# An antibody Fv against a bacterial NUDIX domain-containing protein

The surface this antibody covers lies mostly near the C-terminus of its target, a bacterial NUDIX domain-containing protein. It comprises a helix, the loops on either side and a few residues brought alongside by the fold. Every structure and binding effect described here is computed, not measured.

Target sequence: MVARLNRLRWRLSRPLTVGVRLILVKGHAVLLIKHSYGRHWYLPGGGVKKGETLEEAARREALEEVGAMLGPLRLFGVYSNFIEHKSDHVVVFACEEFTLTPTRTREIEAVRSFDLDHLPDDLSPGTRRRLQEYLAGGPPAAGNW

Starting Fv: VH: QVQLQESGPGLVAPSQSLSITCTVSGFSLKNSVINWVRQPPGKGLEWLGMIILDEKTYYNSALKSRLSISKDNSKSQVFLKMNSLHTDDTARYYCARQYRYKLEYWGQGTTLTVSS VL: DIVLTQSPASLSASVGETVTITCRASGNIDKRLAWYQQKQGKSPQLLVYSASNLADGVPSRFSGSGSGTQYSLKINSLQPEDFGSYYCQHVYSWPNTFGGGTKLEIK

The two are predicted to dock like this:
Amino acid sequence: MVARLNRLRWRLSRPLTVGVRLILVKGHAVLLIKHSYGRHWYLPGGGVKKGETLEEAARREALEEVGAMLGPLRLFGVYSNFIEHKSDHVVVFACEEFTLTPTRTREIEAVRSFDLDHLPDDLSPGTRRRLQEYLAGGPPAAGNW
Amino acid sequence: QVQLQESGPGLVAPSQSLSITCTVSGFSLKNSVINWVRQPPGKGLEWLGMIILDEKTYYNSALKSRLSISKDNSKSQVFLKMNSLHTDDTARYYCARQYRYKLEYWGQGTTLTVSS
Amino acid sequence: DIVLTQSPASLSASVGETVTITCRASGNIDKRLAWYQQKQGKSPQLLVYSASNLADGVPSRFSGSGSGTQYSLKINSLQPEDFGSYYCQHVYSWPNTFGGGTKLEIK
Repeated sequence: MVARLNRLRWRLSRPLTVGVRLILVKGHAVLLIKHSYGRHWYLPGGGVKKGETLEEAARREALEEVGAMLGPLRLFGVYSNFIEHKSDHVVVFACEEFTLTPTRTREIEAVRSFDLDHLPDDLSPGTRRRLQEYLAGGPPAAGNW
Repeated sequence: QVQLQESGPGLVAPSQSLSITCTVSGFSLKNSVINWVRQPPGKGLEWLGMIILDEKTYYNSALKSRLSISKDNSKSQVFLKMNSLHTDDTARYYCARQYRYKLEYWGQGTTLTVSS
Repeated sequence: DIVLTQSPASLSASVGETVTITCRASGNIDKRLAWYQQKQGKSPQLLVYSASNLADGVPSRFSGSGSGTQYSLKINSLQPEDFGSYYCQHVYSWPNTFGGGTKLEIK
């Protein structure tokens, strides 16, 4: 009884999470991912683990999801996303120097480079906003995803 | 091939409104950053504003009460509108595509003359 | 708004000379500065971006430098095709203002 009520409260709790996303551009093309269970193209990235710096998380996610070994990272912006049951804060880094090695996970259906002049129609809205901001220049931002 | 081309009315009377169209090709306008820049005869370049999302625009501070930038992605067109024209608005008007920290591709420009 | 003060406003030089044009910003722009060349009756053309990166196809006799609030464009060994107007622009913050321009004329 008590244990079930605590689990219900935890499911209804509003967790605060931090994630990272990566704008990986080489030449005039951006590297995007599509998950096996998703419909949209996204920036590579994921959640930050306990004891992990934001940069460590970005480098780990890049390697895991797209096989990218990153050079210098640049802070692009920090974005808040309030969806249903959680408050999620996303730190976006940009990187223009990286090398790729072949990698595959069962959760990633595709990794592709897209010309920034011809982005796909099924790009997630948050990814589209970040890429348009990337093309516009300006200082690092703080805002909504 | 990336191309931008401006078209406008050429001659407009003072106090009237201006609408100039930038027609683009060779890239997706939906995902692009477009700037407007003008140049009065014999004078320098003046940044007017830019559009990145359908609703997100940035304007020259001195002119923003008179400026409006919009676009129609399906027609590959960007629009510059300016109200309450003065003779000082006589200039060549350019649209340009921005990539990060540079205006890499420019249209040929179209001349607007504001005269009675 | 960041104001760019470009100097000189005009400059006369001979073919083969080396010239320098300066652009001073009213606040730090962290090398977010571009240089454009404009020949009479033509659209501006990008020469330099990010203070010191040459655009594709720009001859190596052009070079940009600077940081913080002080920037310059240097043209070594002027050629006949280099005469025209030059503009700096910052792309650090909005509005993305231009400098007043420098007209480079043949002596």

Binder residues are labelled HC (heavy chain) or LC (light chain), and unlabelled residues belong to the target. Numbering is sequential along each chain rather than by an antibody scheme.

## Step 1: HC I52R

HC Ile52, in CDR-H2, grazes Gln132, Glu133 and Ala136 on the helix. With arginine there, the complex is predicted to form less readily, so the starting design stays.

The arginine rests on Ala136 without pairing with Glu133. Nearby contacts shift, and HC Lys30 loses its backbone hydrogen bond to Gln132. The long, charged side chain probably fits poorly this close to the helix.

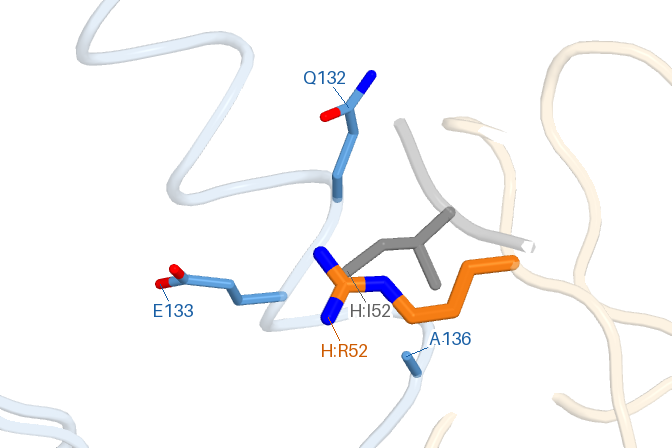
HC I52R, with the old side chain gray, the new one orange, and target residues Gln132, Glu133 and Ala136 blue. Only one of the repeated predictions is pictured each time, with dashes for its possible hydrogen bonds; the text follows the consensus of the predictions, so the two can differ.

## Step 2: HC Y101K

HC Tyr101, in CDR-H3, lies against Gly137. The lysine variant has far lower predicted affinity than the starting design and is dropped.

No reliable model of the complex emerges. Glycine leaves the backbone exposed, and a flat ring plausibly covers it better than a flexible, charged chain.

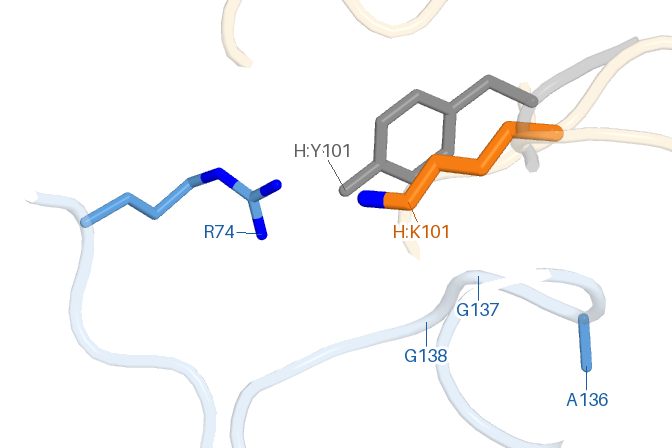
HC Y101K beside Arg74, Ala136, Gly137 and Gly138.

## Step 3: HC N31D

HC Asn31, in CDR-H1, touches Leu119 and hydrogen-bonds to Arg128. Aspartate is expected to leave the antibody better able to bind, and this becomes the best design so far.

It keeps the Leu119 contact and forms a salt bridge with Arg128, probably a firmer pairing for a side chain of the same size. Elsewhere, HC Ile52 settles against Gln132 and HC Lys56 gains a salt bridge to Glu133.

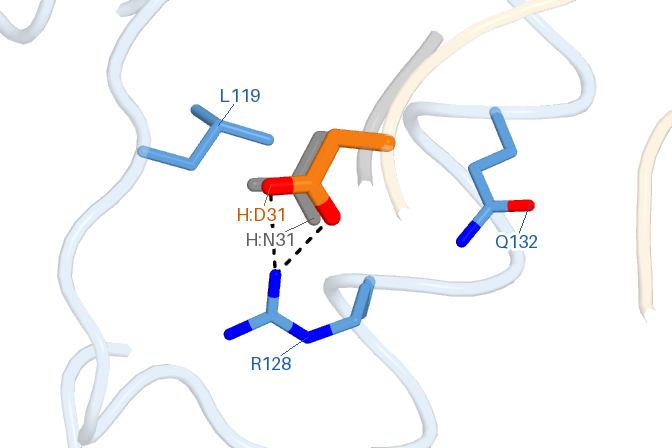
HC N31D beside Leu119, Arg128 and Gln132.

## Step 4: HC I52T and LC S93Q

HC Ile52 now sits against Gln132 and Ala136, while LC Ser93, in CDR-L3, skims Pro139. With threonine and glutamine in their places, computed binding is far weaker than that of the best design so far, and neither is kept.

The antibody cannot be placed with confidence. The smaller, more polar threonine may give up useful packing, but its effect cannot be separated from that of the glutamine.

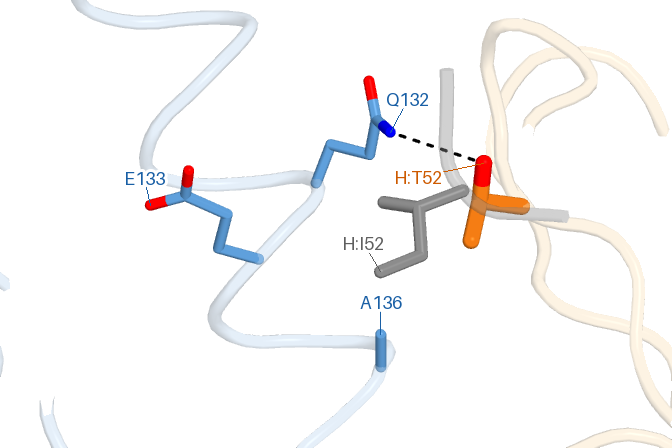
HC I52T beside Gln132, Glu133 and Ala136.

## Step 5: HC L53N

HC Leu53, in CDR-H2, leans on Arg129 and Gln132. In the asparagine variant, predicted recognition of the target improves, and the mutation is carried forward.

A hydrogen bond to Gln132 replaces the packing, suggesting that an amide suits this polar stretch of helix better than a hydrocarbon. HC Arg100 also shifts, losing its packing against Glu96 and moving its hydrogen bond to the backbone of Tyr134.

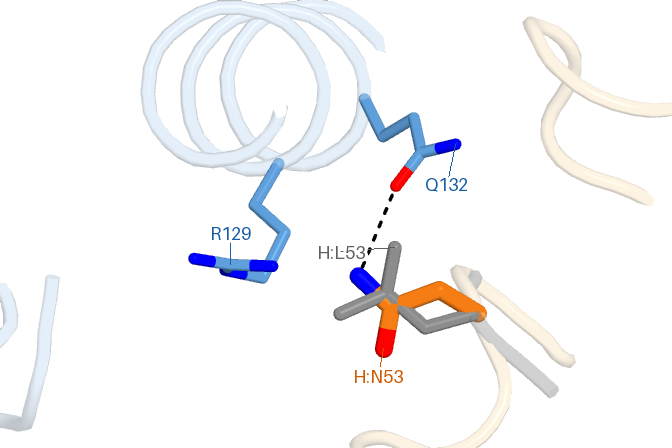
HC L53N beside Arg129 and Gln132.

## Step 6: HC D31A

HC Asp31 contacts Leu119 and pairs with Arg128. Trimming it to alanine seems to hurt predicted binding, so aspartate stays.

Alanine only brushes Leu116 and Leu135, and HC Arg100 loses its hydrogen bond to the Tyr134 backbone. The likely cost is the loss of both the Leu119 contact and a polar partner for Arg128.

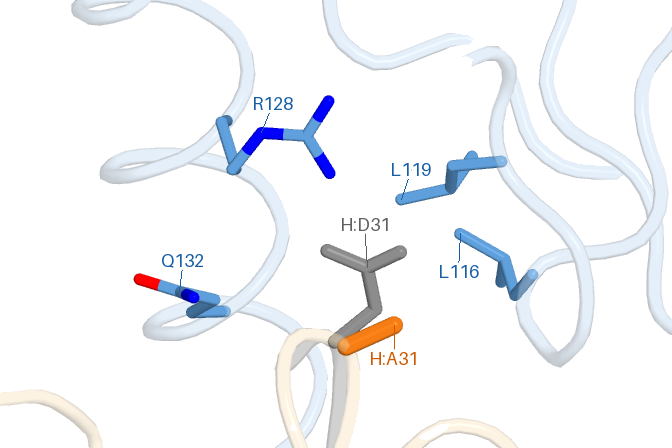
HC D31A beside Leu116, Leu119, Arg128 and Gln132.

## Step 7: HC N53H and HC Y99Q

HC Asn53 hydrogen-bonds to Gln132. HC Tyr99, in CDR-H3, nestles among His28, Leu116 and Leu135 and hydrogen-bonds to the Gly27 backbone. With both mutations, the complex is predicted to form far less readily, and the pair is discarded.

There is no dependable structure to inspect. Removing the ring from a largely hydrophobic patch is a plausible cause, though the histidine could also disturb the bond to Gln132.

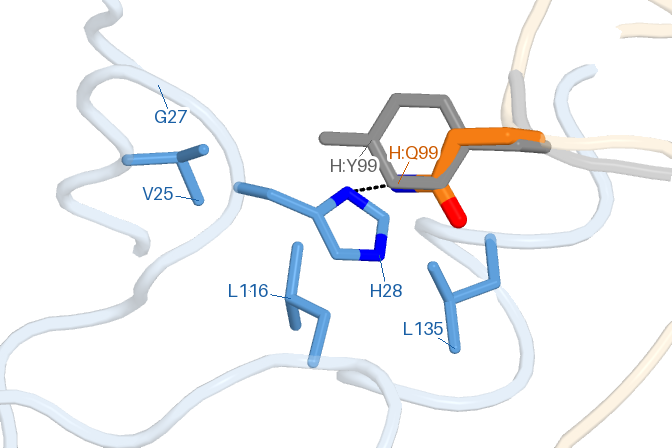
HC Y99Q beside Val25, Gly27, His28, Leu116 and Leu135.

## Step 8: LC N96A

LC Asn96, in CDR-L3, makes no lasting contact with the target. The alanine variant has similar predicted affinity to the best design so far and is not adopted.

Alanine makes none either, which probably explains the tolerance. LC Trp94 picks up a contact with Ala136, without evident benefit.

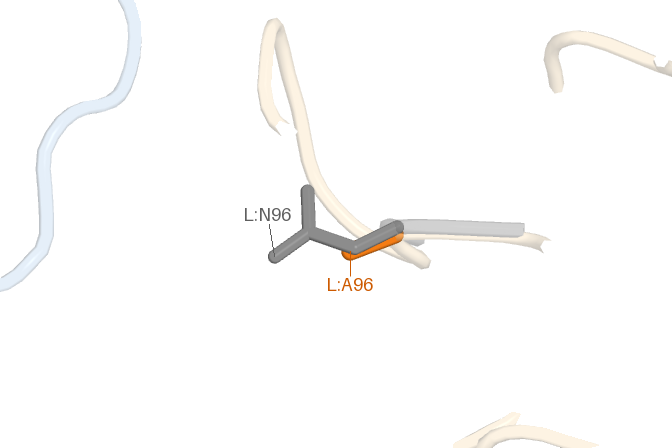
LC N96A, with no target residue near enough to draw.

## Step 9: HC F27N and HC R100I

HC Phe27, in CDR-H1, just reaches His118. HC Arg100, in CDR-H3, lies against Tyr134, hydrogen-bonds to the backbones of Tyr134 and Leu135, and sits near the like-charged Arg74. The double mutation is expected to leave the antibody about as able to bind, and it is not kept.

HC Asn27 grazes Asp117, and HC Tyr99 gains a hydrogen bond to His28. HC Ile100 covers Tyr134 and Leu135 and preserves the main-chain bond to Leu135. Added packing and less repulsion may offset the lost polar contact, although the two mutations could also mask each other.

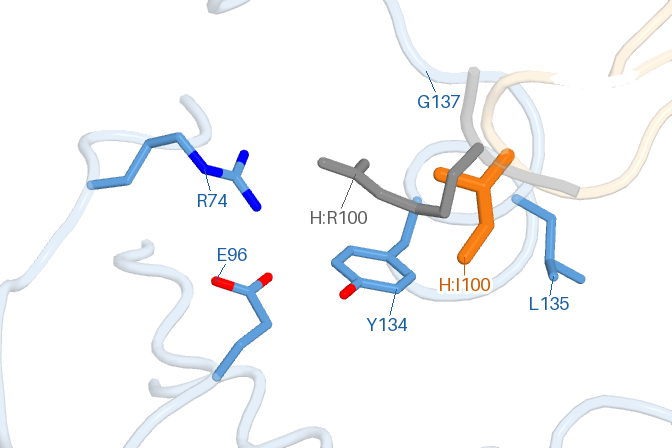
HC R100I beside Arg74, Glu96, Tyr134 and Leu135.

## Step 10: HC S28P and LC V91A

HC Ser28, in CDR-H1, lightly touches Asp117, as LC Val91, in CDR-L3, does Gly138. With proline and alanine respectively, computed binding is stronger, and both join the best design so far.

The proline presses against Asp117 and HC Asp31 adds packing against Arg128, while the alanine remains marginal at Gly138. Proline may steady CDR-H1 in a useful shape, but neither mutation is tested alone.

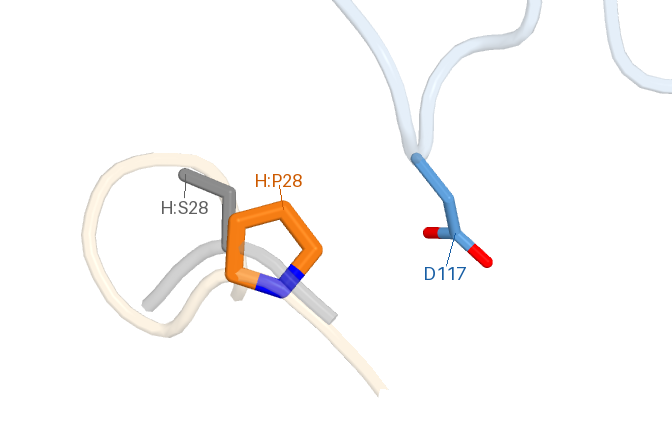
HC S28P beside Asp117.

## Step 11: HC R97L

HC Arg97, at the base of CDR-H3, forms a salt bridge with Asp117. In the leucine variant, predicted recognition is poorer, so arginine is retained.

Leucine finds no stable contact with the target. It has neither the reach nor the charge to engage the carboxylate, which most likely accounts for the loss.

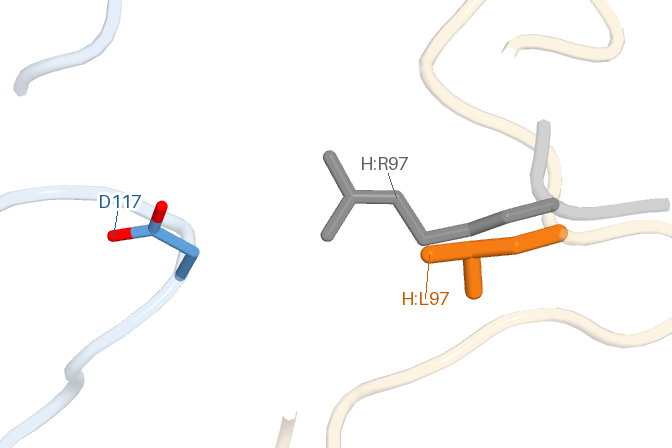
HC R97L beside Asp117.

## Step 12: LC Y92S

LC Tyr92, in CDR-L3, skims Gly138 and Pro139. The change to serine seems to do essentially nothing to predicted binding, and tyrosine stays.

Serine makes the same glancing contacts, so the ring apparently contributes little at this edge.

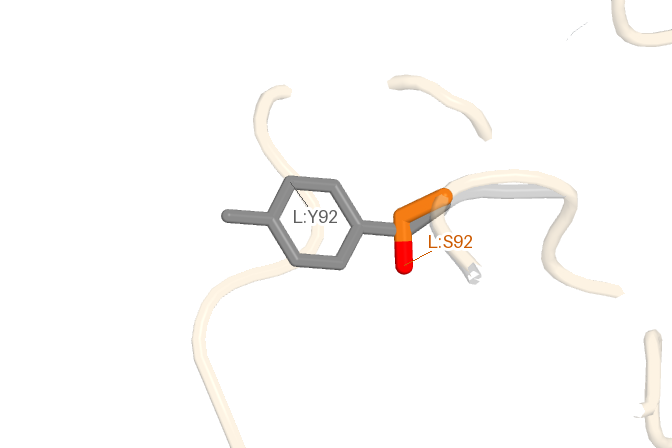
LC Y92S, with no target residue near enough to draw.

## Step 13: HC Y99D and HC R100K

HC Tyr99 rests on His28, Leu116 and Leu135. HC Arg100 contacts Tyr134, bonds to the Leu135 backbone and, in the current model, forms a salt bridge with Glu96. With aspartate and lysine, the complex is predicted to form less readily, and both are dropped.

The aspartate hydrogen-bonds to His28 but abandons the leucines. The lysine holds Tyr134 and Leu135 but misses Glu96, and HC Asp31 and HC Asn53 lose their hydrogen bonds to Gln132. Lost aromatic packing is a reasonable suspect, though either mutation may contribute.

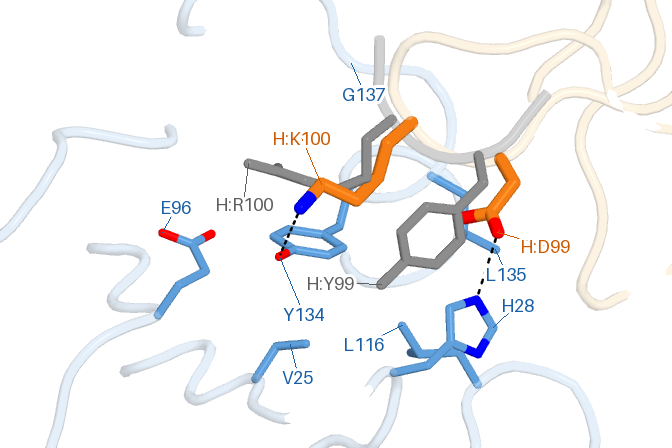
HC Y99D and HC R100K beside His28, Glu96, Leu116, Tyr134 and Leu135.

## Step 14: HC I52T and HC Y99F

HC Ile52 covers Gln132 and Ala136, and HC Tyr99 covers His28, Leu116 and Leu135. Computed binding of the double mutant is far weaker than that of the best design so far, which stands.

No trustworthy pose is available to explain this. Phenylalanine keeps the ring, and HC I52T also features in the large loss at step 4, so suspicion falls on threonine. A role for the tyrosine hydroxyl cannot be excluded.

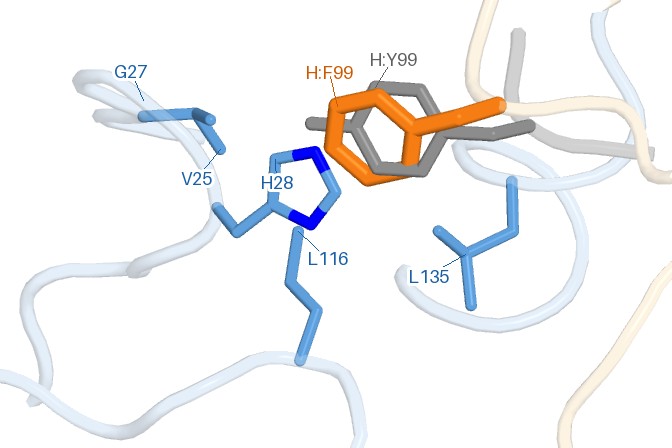
HC Y99F beside Val25, Gly27, His28, Leu116 and Leu135.

## Step 15: LC Y92W

LC Tyr92, at the fringe of Gly138 and Pro139, now becomes tryptophan. This is expected to leave the antibody about as able to bind, and it is not carried forward.

The larger ring touches the same residues just as faintly, suggesting that its extra bulk lies outside the interface.

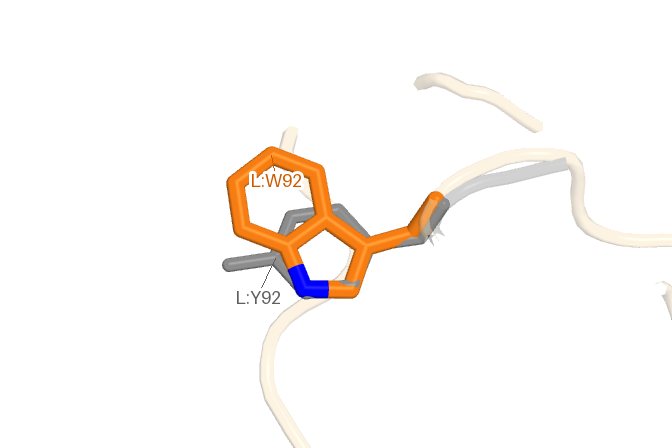
LC Y92W, with no target residue near enough to draw.

## Step 16: HC D31Q

HC Asp31 lies against Leu119 and Arg128, with a salt bridge to the latter and a hydrogen bond to Gln132. With glutamine, modelled binding is on par with the best design so far, and aspartate remains.

Glutamine keeps the Leu119 contact and hydrogen-bonds to Arg128, against which HC Lys30 now also rests. A negative charge therefore seems dispensable. Perhaps the longer amide reaches Arg128 more comfortably than the original asparagine.

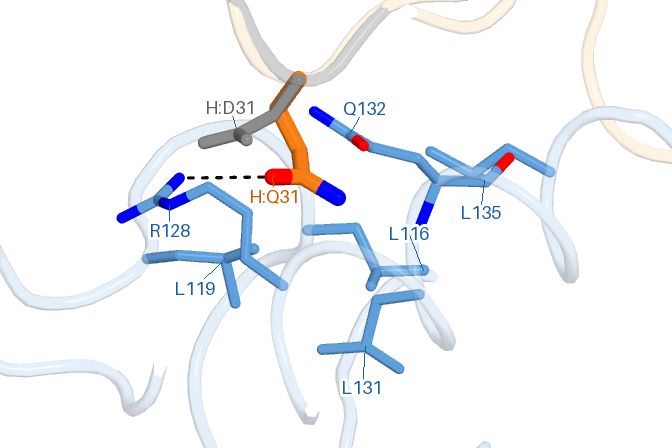
HC D31Q beside Leu119, Arg128, Leu131 and Gln132.

## Step 17: LC Y92A

LC Tyr92, still only brushing Gly138 and Pro139, is cut back to alanine. Predicted recognition is about equal to that of the best design so far, and the mutation is not kept.

The faint contacts persist, again suggesting that side-chain size matters little here. HC Lys30 gains packing against Arg128 and HC Tyr99 a hydrogen bond to the Gly27 backbone, with no clear net effect.

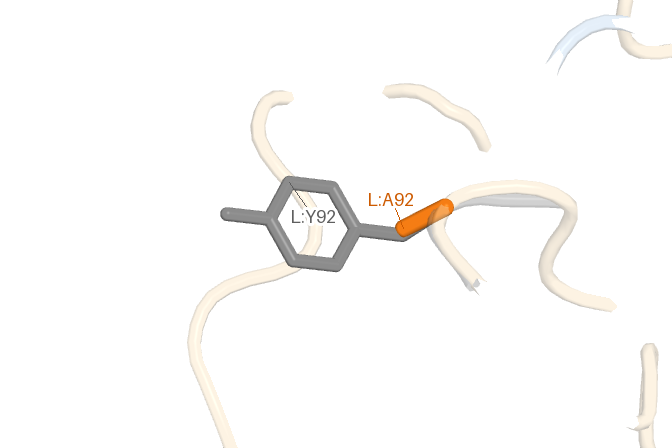
LC Y92A, with no target residue near enough to draw.

## The final design

The best design overall carries HC S28P, HC N31D, HC L53N and LC V91A. It is predicted to bind far better than the starting Fv, and its interface is modelled with confidence.

Final Fv: VH: QVQLQESGPGLVAPSQSLSITCTVSGFPLKDSVINWVRQPPGKGLEWLGMIINDEKTYYNSALKSRLSISKDNSKSQVFLKMNSLHTDDTARYYCARQYRYKLEYWGQGTTLTVSS VL: DIVLTQSPASLSASVGETVTITCRASGNIDKRLAWYQQKQGKSPQLLVYSASNLADGVPSRFSGSGSGTQYSLKINSLQPEDFGSYYCQHAYSWPNTFGGGTKLEIK

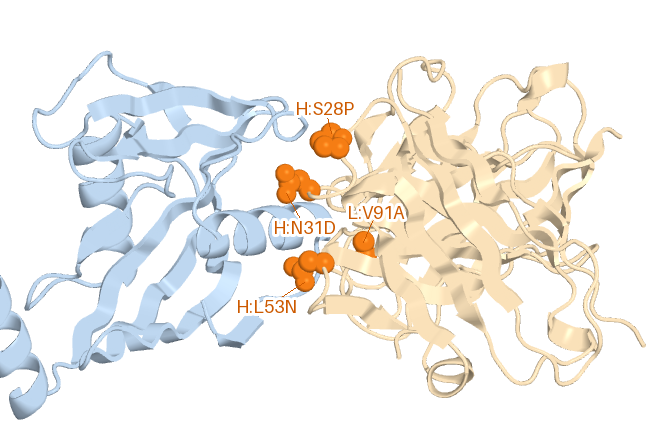
The final complex, with the target pale blue, the binder pale orange and the side chains that differ from the start as orange spheres.

## What this target wants from a binder

The predictions favor an interface carried mainly by the heavy chain, with polar partners along the target helix. These are aspartate or glutamine at HC 31 for Arg128, and asparagine at HC 53 for Gln132, while HC Lys56 pairs with Glu133. For Asp117 they favor keeping HC Arg97. Proline at HC 28 also meets Asp117, but its benefit is seen only together with LC V91A.

They also favor preserving the packing of HC Ile52 on Gln132 and Ala136, HC Tyr99 among His28, Leu116 and Leu135, and HC Tyr101 over Gly137, though the case for HC Tyr99 rests on paired mutations. At HC 100, the main-chain bond to Leu135 survives with each side chain tried. LC 92 accepts small and large residues alike, and LC 96 tolerates alanine.

The changes to avoid, on these predictions, are putting long positive side chains at HC 52 or HC 101, removing the partners of Arg128 and Asp117, and, less certainly, placing threonine at HC 52 or a nonaromatic polar residue at HC 99.